# Substitutions in a nanobody against the aldehyde dehydrogenase PaaZ

The surface this nanobody covers on PaaZ, an aldehyde dehydrogenase from Actinomycetes, consists mostly of loops. It offers a hydrophobic patch bordered by arginines, some exposed backbone and a polar region carrying aspartates.

The target sequence, which may be one domain of the protein: MTEKSVREFAELTWDRHPLHLDPAYAAQTRFGGQIAHGALMLSLLLGLVKLDPRYVQCFYGLDDLKFRVPTYFGDIVRASSEVTEVRPRPDGQTAVVTCRGELKNQDDTTVLTGLFSFLVGGESTPASQAN

The starting nanobody (VHH, 123 residues): QVQLVESGGALVQPGGSLRLSCAASGFTFDNYVTRWYRQAPGKEREWVAGINSKTGVTSYEDSVKGRFTISRDDARNTVYLQMNSLKPEDTAVYYCAAIIYDLDEGFGATRYWGQGTQVTVSS

Predicted starting complex, target first:
Amino acid sequence: MTEKSVREFAELTWDRHPLHLDPAYAAQTRFGGQIAHGALMLSLLLGLVKLDPRYVQCFYGLDDLKFRVPTYFGDIVRASSEVTEVRPRPDGQTAVVTCRGELKNQDDTTVLTGLFSFLVGGESTPASQAN
Amino acid sequence: QVQLVESGGALVQPGGSLRLSCAASGFTFDNYVTRWYRQAPGKEREWVAGINSKTGVTSYEDSVKGRFTISRDDARNTVYLQMNSLKPEDTAVYYCAAIIYDLDEGFGATRYWGQGTQVTVSS
Repeated sequence: MTEKSVREFAELTWDRHPLHLDPAYAAQTRFGGQIAHGALMLSLLLGLVKLDPRYVQCFYGLDDLKFRVPTYFGDIVRASSEVTEVRPRPDGQTAVVTCRGELKNQDDTTVLTGLFSFLVGGESTPASQAN
Repeated sequence: QVQLVESGGALVQPGGSLRLSCAASGFTFDNYVTRWYRQAPGKEREWVAGINSKTGVTSYEDSVKGRFTISRDDARNTVYLQMNSLKPEDTAVYYCAAIIYDLDEGFGATRYWGQGTQVTVSS
């Protein structure tokens, strides 16, 4: 996680809270320094999971999102996910897949967890099924 | 009160070795990490290495991999940084930091710093 990424995310989203952008302000908080936006860390998890465009139609929902620990500048993160539920839809062609997602830092400490749901199947797999 | 005391900084020749210590006191948490940072003159403080007290997992910044080893002595509540094959660019004030996670109130972490110890690598 870099200062540049945090500043770019603040410019993109207009979330300019001094906890992320002002070192003097952040140093006086319980965190003892600037931290990345929670929403930036969530977005990084989704990007690192690398959703398969052949099957995933869209990001469907998110439940039980918990931010466990902050991410400081210079921290390195990695993502993992595990399918926990598949709920077929009444159309018989699509399903909602729920995954338990986790982001960990370089200290092997969990940064965030959540239940991520995706709509899969149907129109997103037309050509690949012909084989 | 949480206290971190670094020791072991010295002047060494290039290629030499040095072991830094970070003695921790004033807390009994089992879910925390200890990190070493360094700050060279005119540069920002940078992360060097870390060890997770709960899992024992270690991690290193790329420029020190294979040369530095972080370890923990549970009995003495002390974290060590063994620095081998030292180079002039390793010259810095080295800081120990502890990040204590308190999840009872949801999202919680507190970072504590030591006072630093000077490492100088020169001929």

All structures and binding outcomes here are predictions, with no measurements behind them. Numbering is sequential along each chain and follows no antibody scheme.

At the start, the binder's CDR3 loop lays Phe107 on the hydrophobic patch, while its CDR1 Arg35 forms salt bridges with target Asp75 and Asp107. Each design is made from the current lead, meaning the best sequence so far, and compared with it.

## Thr110 to Val

The Thr110 to Val form of the binder is predicted to grip the target less tightly. In the starting design, this CDR3 threonine only grazes target Arg30. Valine has nearly the same shape but trades a hydroxyl for a methyl, which may suit a charged neighbour poorly. That is only a guess, because the variant cannot be placed reliably on the target. The starting design stays the lead.

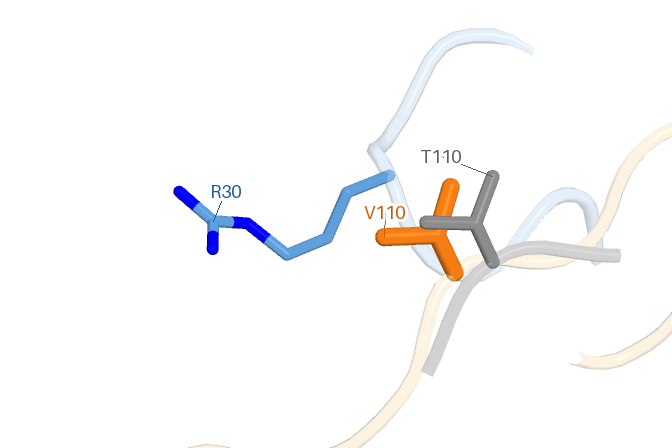
Thr110 to Val beside target Arg30, with the old side chain in gray, the new one in orange and the target in blue. The close-ups each come from a single predicted structure, whose polar contacts are dashed; a bond that most other predictions lack is treated as absent in the text.

## Ser59 to Tyr and Ala109 to Trp

After Ser59 to Tyr and Ala109 to Trp, the binder is expected to hold on more loosely than the current lead does. Ser59 in CDR2 rests against target Gln106 and hydrogen-bonds to its backbone, while Ala109 in CDR3 sits on target Pro70. Large aromatic rings could crowd either site, but no dependable binding mode emerges, and neither substitution can be blamed alone. Both are dropped.

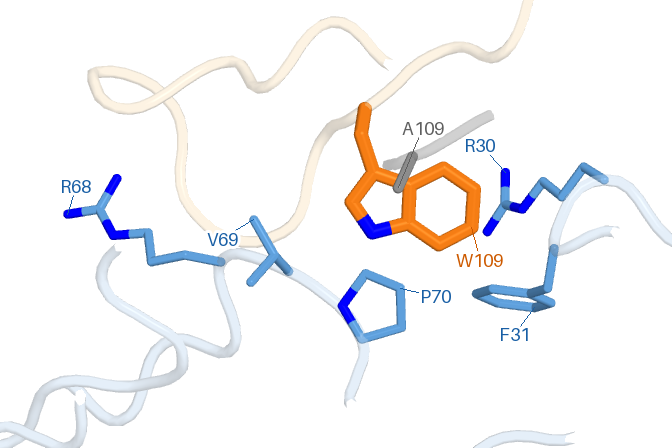
Ala109 to Trp, with target Arg30, Phe31, Arg68, Val69 and Pro70.

## Thr110 to Arg

Put simply, Thr110 to Arg is predicted to leave this binder sticking much as before. The longer side chain lies against target Arg30, which threonine hardly reaches, but this brings two positive charges together. Binder Phe107 also loses touch with target Ile35, and binder Arg111 loses its hydrogen bond to the backbone of target Gly32. The added packing may roughly offset these costs. The lead keeps its threonine.

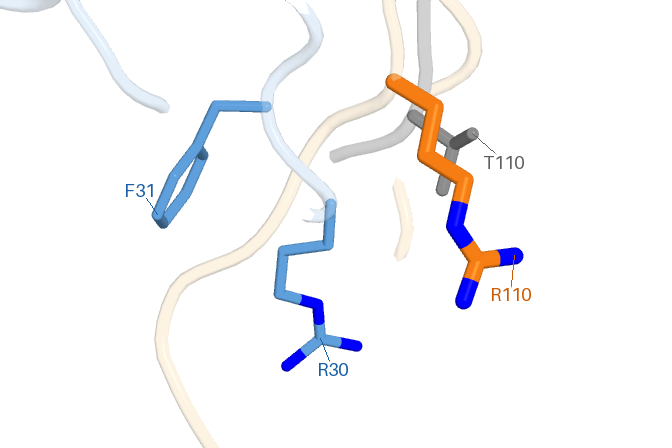
Thr110 to Arg, with target Arg30 and Phe31.

## Asn52 to Gly and Phe107 to Val

Set Asn52 to Gly plus Phe107 to Val against the current lead, and the predicted advantage in binding goes to the lead. Asn52 in CDR2 hydrogen-bonds to target Thr109 and the backbone of target Asp107. Binder Phe107 covers the target's Phe31, Ile35, Phe67, Val69 and Pro70.

Glycine has no side chain to make those bonds, and valine is probably too short to span the patch. Either loss could matter, and the variant has no trustworthy modelled position to help decide. Neither is kept.

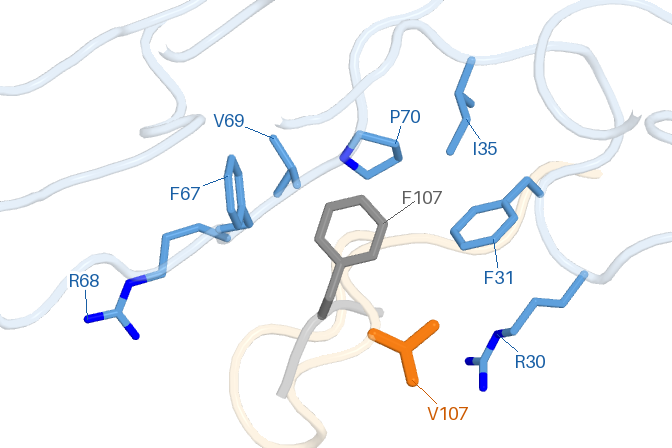
Phe107 to Val, with target residues including Phe31, Ile35, Phe67, Val69 and Pro70.

## Leu103 to Ile

With Leu103 to Ile, computed binding appears unaffected. Both isomers make only glancing contact with target Arg68, so moving the side chain's branch point at this peripheral CDR3 position probably changes little that the target encounters. Leu103 stays.

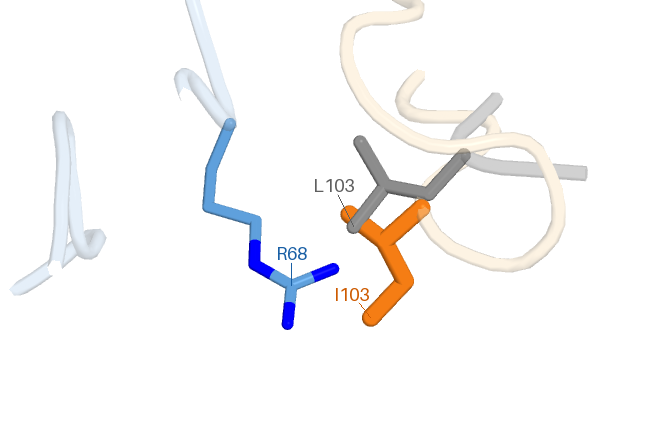
Leu103 to Ile, with target Arg68.

## Arg111 to Ile

The Arg111 to Ile variant's engagement with the target is predicted to intensify greatly. This CDR3 arginine lies against target Tyr72 and hydrogen-bonds to the backbone of target Gly32. Isoleucine packs against both, and its own backbone bonds to that of target Phe31. A compact hydrophobic side chain plausibly lets the two main chains settle together.

The wider interface shifts too. Binder framework Tyr37 now touches target Gly74 and hydrogen-bonds to target Asp75, and binder Glu44 meets target Thr2. Meanwhile, CDR2 gives up its bonds to the backbone of target Gln106 and Asp107, along with its contact with target Asp108. This design becomes the current lead.

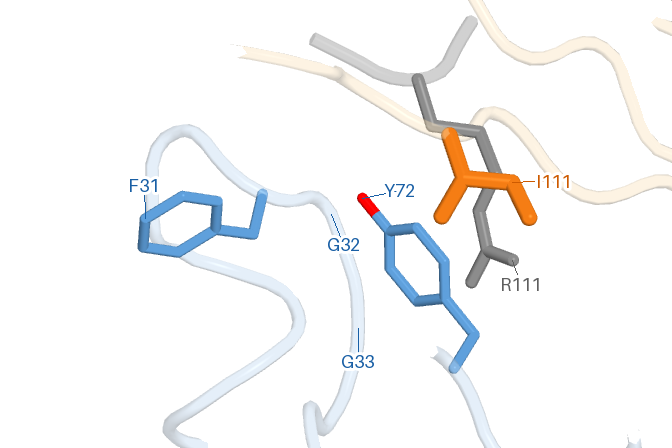
Arg111 to Ile, with target Phe31, Gly32, Gly33 and Tyr72.

## Tyr101 to Phe

The Tyr101 to Phe form is modelled as gripping the target far less tightly. In the current lead, this CDR3 tyrosine rests on the target's Val69, Asp107 and Thr109 and hydrogen-bonds to target Asn105 and Asp107. Phenylalanine retains only the contacts with target Val69 and Thr109, and binder Ile99 also comes away from target Tyr72. Since only a hydroxyl is removed, its bonds seem to be an important anchor. Tyr101 is retained.

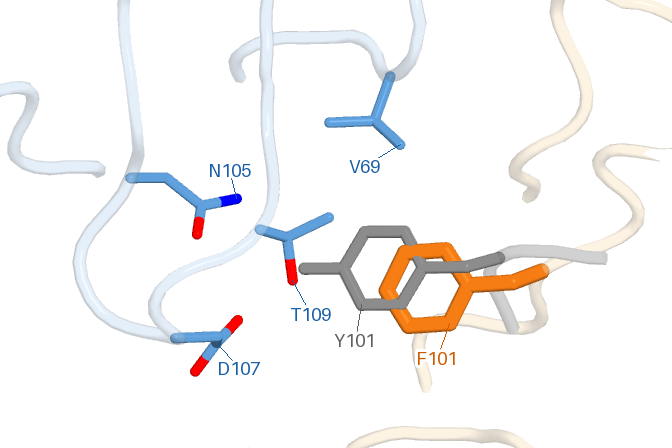
Tyr101 to Phe, with target Val69, Asn105, Asp107 and Thr109.

## Ile111 to Asn

After Ile111 to Asn, the binder is expected to hold on much more loosely than the current lead does. Asparagine still touches target Tyr72 but loses the backbone bond to target Phe31 and the packing against target Gly32. Binder Ile99 and Tyr101 shed some packing too, and binder Thr110 loses a hydrogen bond to the backbone of target Arg30. Asparagine is not far from isoleucine in size, which suggests that hydrophobic character helps seat the loop. The lead is unchanged.

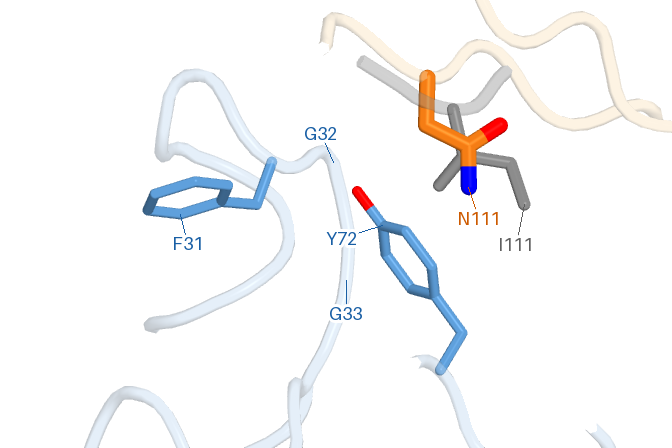
Ile111 to Asn, with target Phe31, Gly32, Gly33 and Tyr72.

## Tyr101 to Asn and Ile111 to Phe

Together, Tyr101 to Asn and Ile111 to Phe are predicted to make this binder stick far less tightly. The modelled complex is too uncertain to read contacts from. Asparagine probably cannot match tyrosine's reach toward target Asn105 and Asp107, and phenylalanine may be too bulky beside target Gly32 and Tyr72. The two effects cannot be separated, and the pair is discarded.

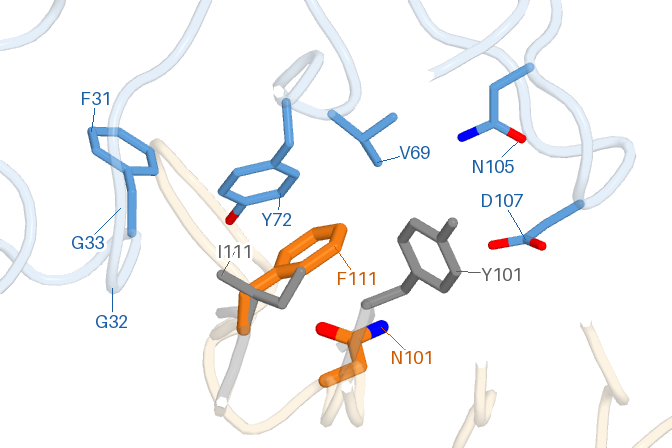
Tyr101 to Asn and Ile111 to Phe, overlaid on the earlier design's pose, with target residues including Phe31, Tyr72, Asn105 and Asp107.

## Phe107 to Leu

Between Phe107 to Leu and the current lead, the predicted binding advantage goes to the variant. Leucine keeps the packing against the target's Phe31, Phe67, Val69 and Pro70, though not against target Arg68. Its backbone now hydrogen-bonds to target Arg30 and to the backbone of target Phe67 and Arg68. The backbone of binder Gly106 also gains a bond to target Arg30.

The smaller side chain seems to cover the patch while letting the main chain approach its polar partners. Leu107 joins Ile111 in the lead.

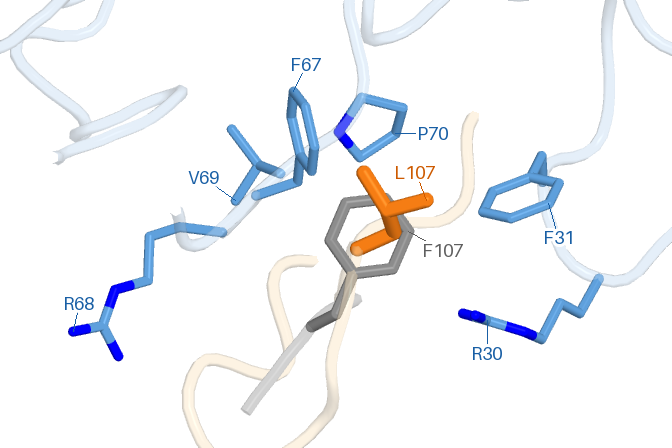
Phe107 to Leu, with target Arg30, Phe31 and Phe67 through Pro70.

## Gly108 to Asp

In the presence of Gly108 to Asp, computed binding appears sharply diminished. This CDR3 glycine makes a backbone-to-backbone hydrogen bond with target Arg68. Aspartate instead lies against target Arg30 and forms a salt bridge with it, while binder Gly106 and Leu107 lose their backbone bonds to that arginine. Binder Ala109 gains contact with target Val69, but binder Tyr101 stops packing against target Asp107.

The salt bridge apparently displaces a more valuable backbone network, so check what a target charge already does before pairing it. Gly108 stays.

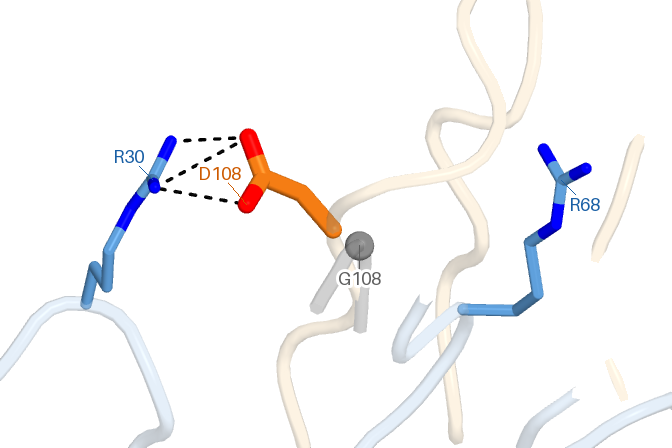
Gly108 to Asp, with target Arg30 and Arg68.

## Thr110 to Arg and Ile111 to Arg

With Thr110 to Arg and Ile111 to Arg, engagement with the target is expected to fade markedly. In the lead, Thr110 bonds to the backbone of target Arg30, and Ile111 engages target Phe31, Gly32 and Tyr72. The variant has no reliable placement to compare with this.

Earlier single substitutions make the return of Arg111 the likelier cause, although Arg110 could also cost more in this background. Neither is carried forward.

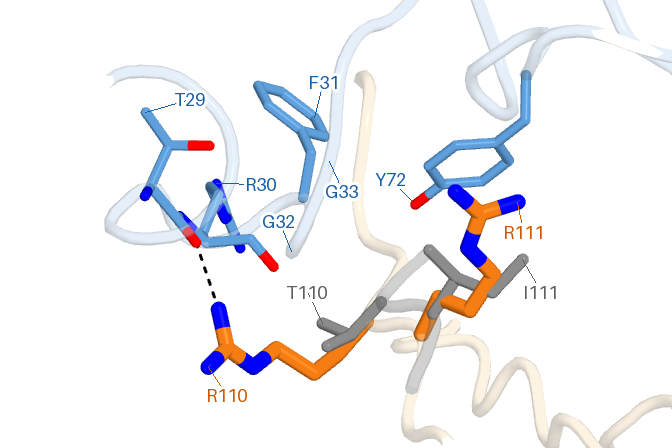
Thr110 to Arg and Ile111 to Arg, with target Thr29 through Gly33 and Tyr72.

## Gly106 to Pro and Leu107 to Trp

The form carrying Gly106 to Pro and Leu107 to Trp is predicted to grip the target more tightly. Both CDR3 positions keep their backbone bonds to target Arg30, and Trp107 preserves those to target Phe67 and Arg68. Its larger ring still covers the target's Phe31, Phe67 and Pro70, giving up target Val69 while reaching target Ile35 and Gly38.

Tryptophan may fill the patch more fully, and proline may stiffen the loop in a useful shape, but no design isolates either effect. Both enter the current lead.

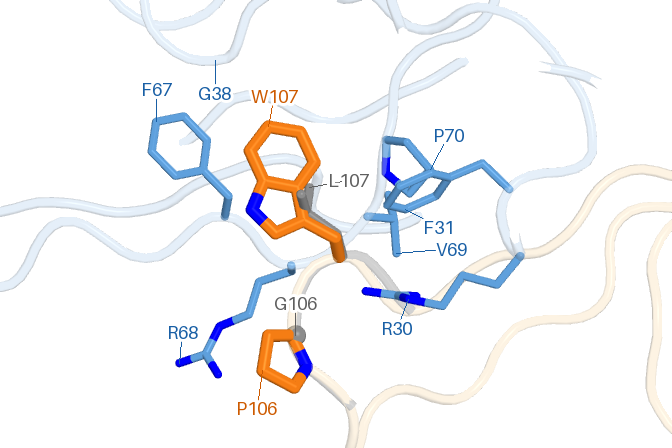
Gly106 to Pro and Leu107 to Trp, with target Arg30, Phe31, Gly38 and Phe67 through Pro70.

## Gly108 to Val

After Gly108 to Val, the modelled binder holds on far more loosely than the current lead does. Valine keeps glycine's backbone bond with target Arg68. However, binder Pro106 and Trp107 both lose their bonds to target Arg30, and Trp107 loses its bond to target Arg68. Aspartate disrupts much the same network, which suggests that the loop needs glycine's small size or backbone freedom. The substitution is dropped.

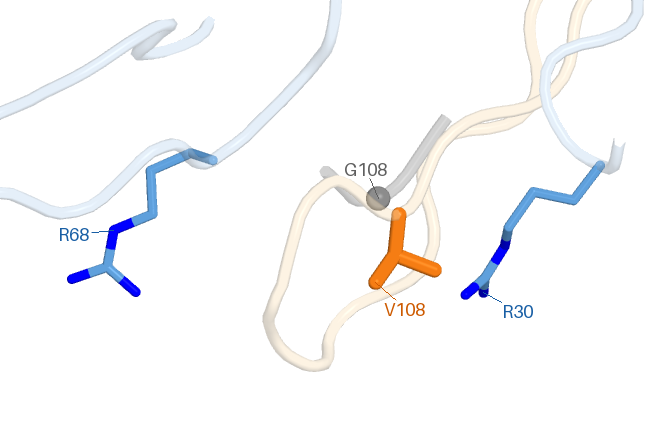
Gly108 to Val, with target Arg30 and Arg68.

## Tyr101 to Leu

Put simply, Tyr101 to Leu is predicted to make this binder stick less tightly. Leucine only brushes target Val69 and Thr109 and cannot reproduce tyrosine's hydrogen bonds to target Asn105 and Asp107. This again points to a role for the hydroxyl. The contacts do not explain why the setback is milder than with phenylalanine, though the two come from different leads. Tyr101 stays.

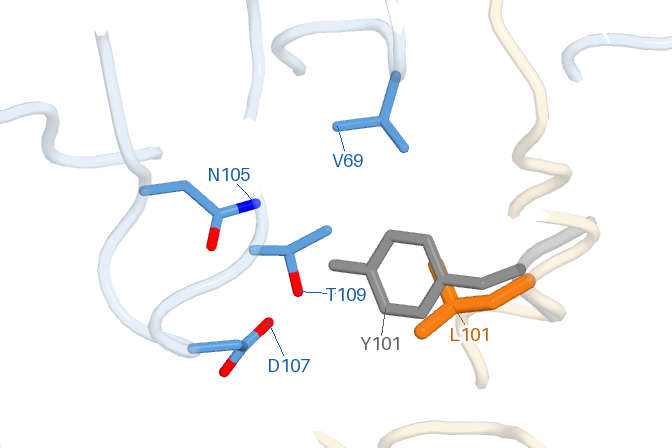
Tyr101 to Leu, with target Val69, Asn105, Asp107 and Thr109.

## Ile111 to Glu

Comparing Ile111 to Glu with the current lead, predicted binding favors the lead by a wide margin. No credible arrangement of the complex emerges, so the new contacts are unknown. Where isoleucine nestles against target Gly32 and Tyr72, a carboxylate would presumably have to shed water for little return. Ile111 is kept.

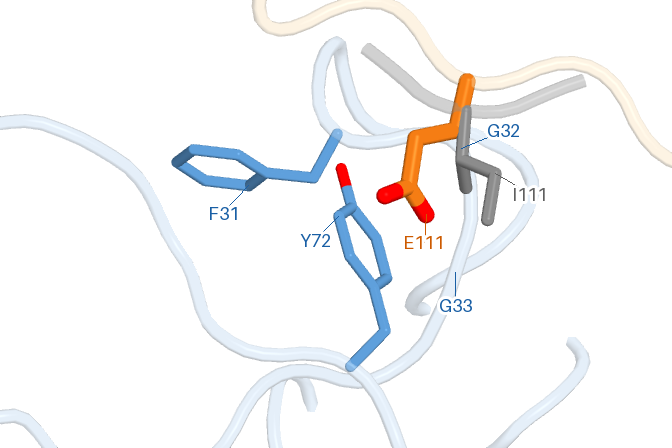
Ile111 to Glu, overlaid on the earlier design's pose, with target Phe31, Gly32, Gly33 and Tyr72.

## What this surface wants from a binder

The best design overall carries Gly106 to Pro, Phe107 to Trp and Arg111 to Ile. It is predicted to bind far better than the starting nanobody, and its interface is modelled with confidence.

Its sequence: QVQLVESGGALVQPGGSLRLSCAASGFTFDNYVTRWYRQAPGKEREWVAGINSKTGVTSYEDSVKGRFTISRDDARNTVYLQMNSLKPEDTAVYYCAAIIYDLDEPWGATIYWGQGTQVTVSS

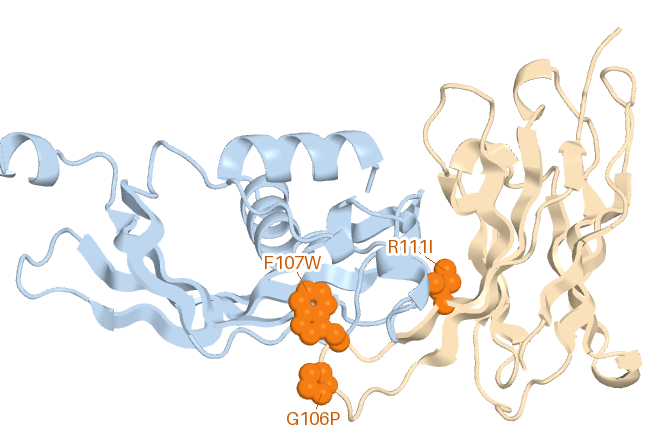
The whole final complex, with the target in pale blue, the binder in pale orange and the substituted Pro106, Trp107 and Ile111 side chains as orange spheres.

The predictions favor a CDR3 that combines hydrophobic packing with backbone hydrogen bonds to the target's Arg30, Phe31, Phe67 and Arg68. At binder position 111, they prefer compact, nonpolar isoleucine to arginine, asparagine or glutamate. Position 107 does best with a sizeable hydrophobic residue that permits those backbone bonds: leucine, or better still tryptophan paired with Pro106. Position 108 calls for glycine, and position 101 for tyrosine with its hydroxyl.

Around this core, binder Arg35 pairs with target Asp75 and Asp107, and framework Tyr37, Glu44 and Trp47 add contacts, though no substitution tests their importance. The predictions argue against polar or charged residues at binder position 111, a side chain at 108, replacing Tyr101, and valine at 110. They also disfavor enlarging positions 59 and 109 together, or shrinking 52 and 107 together.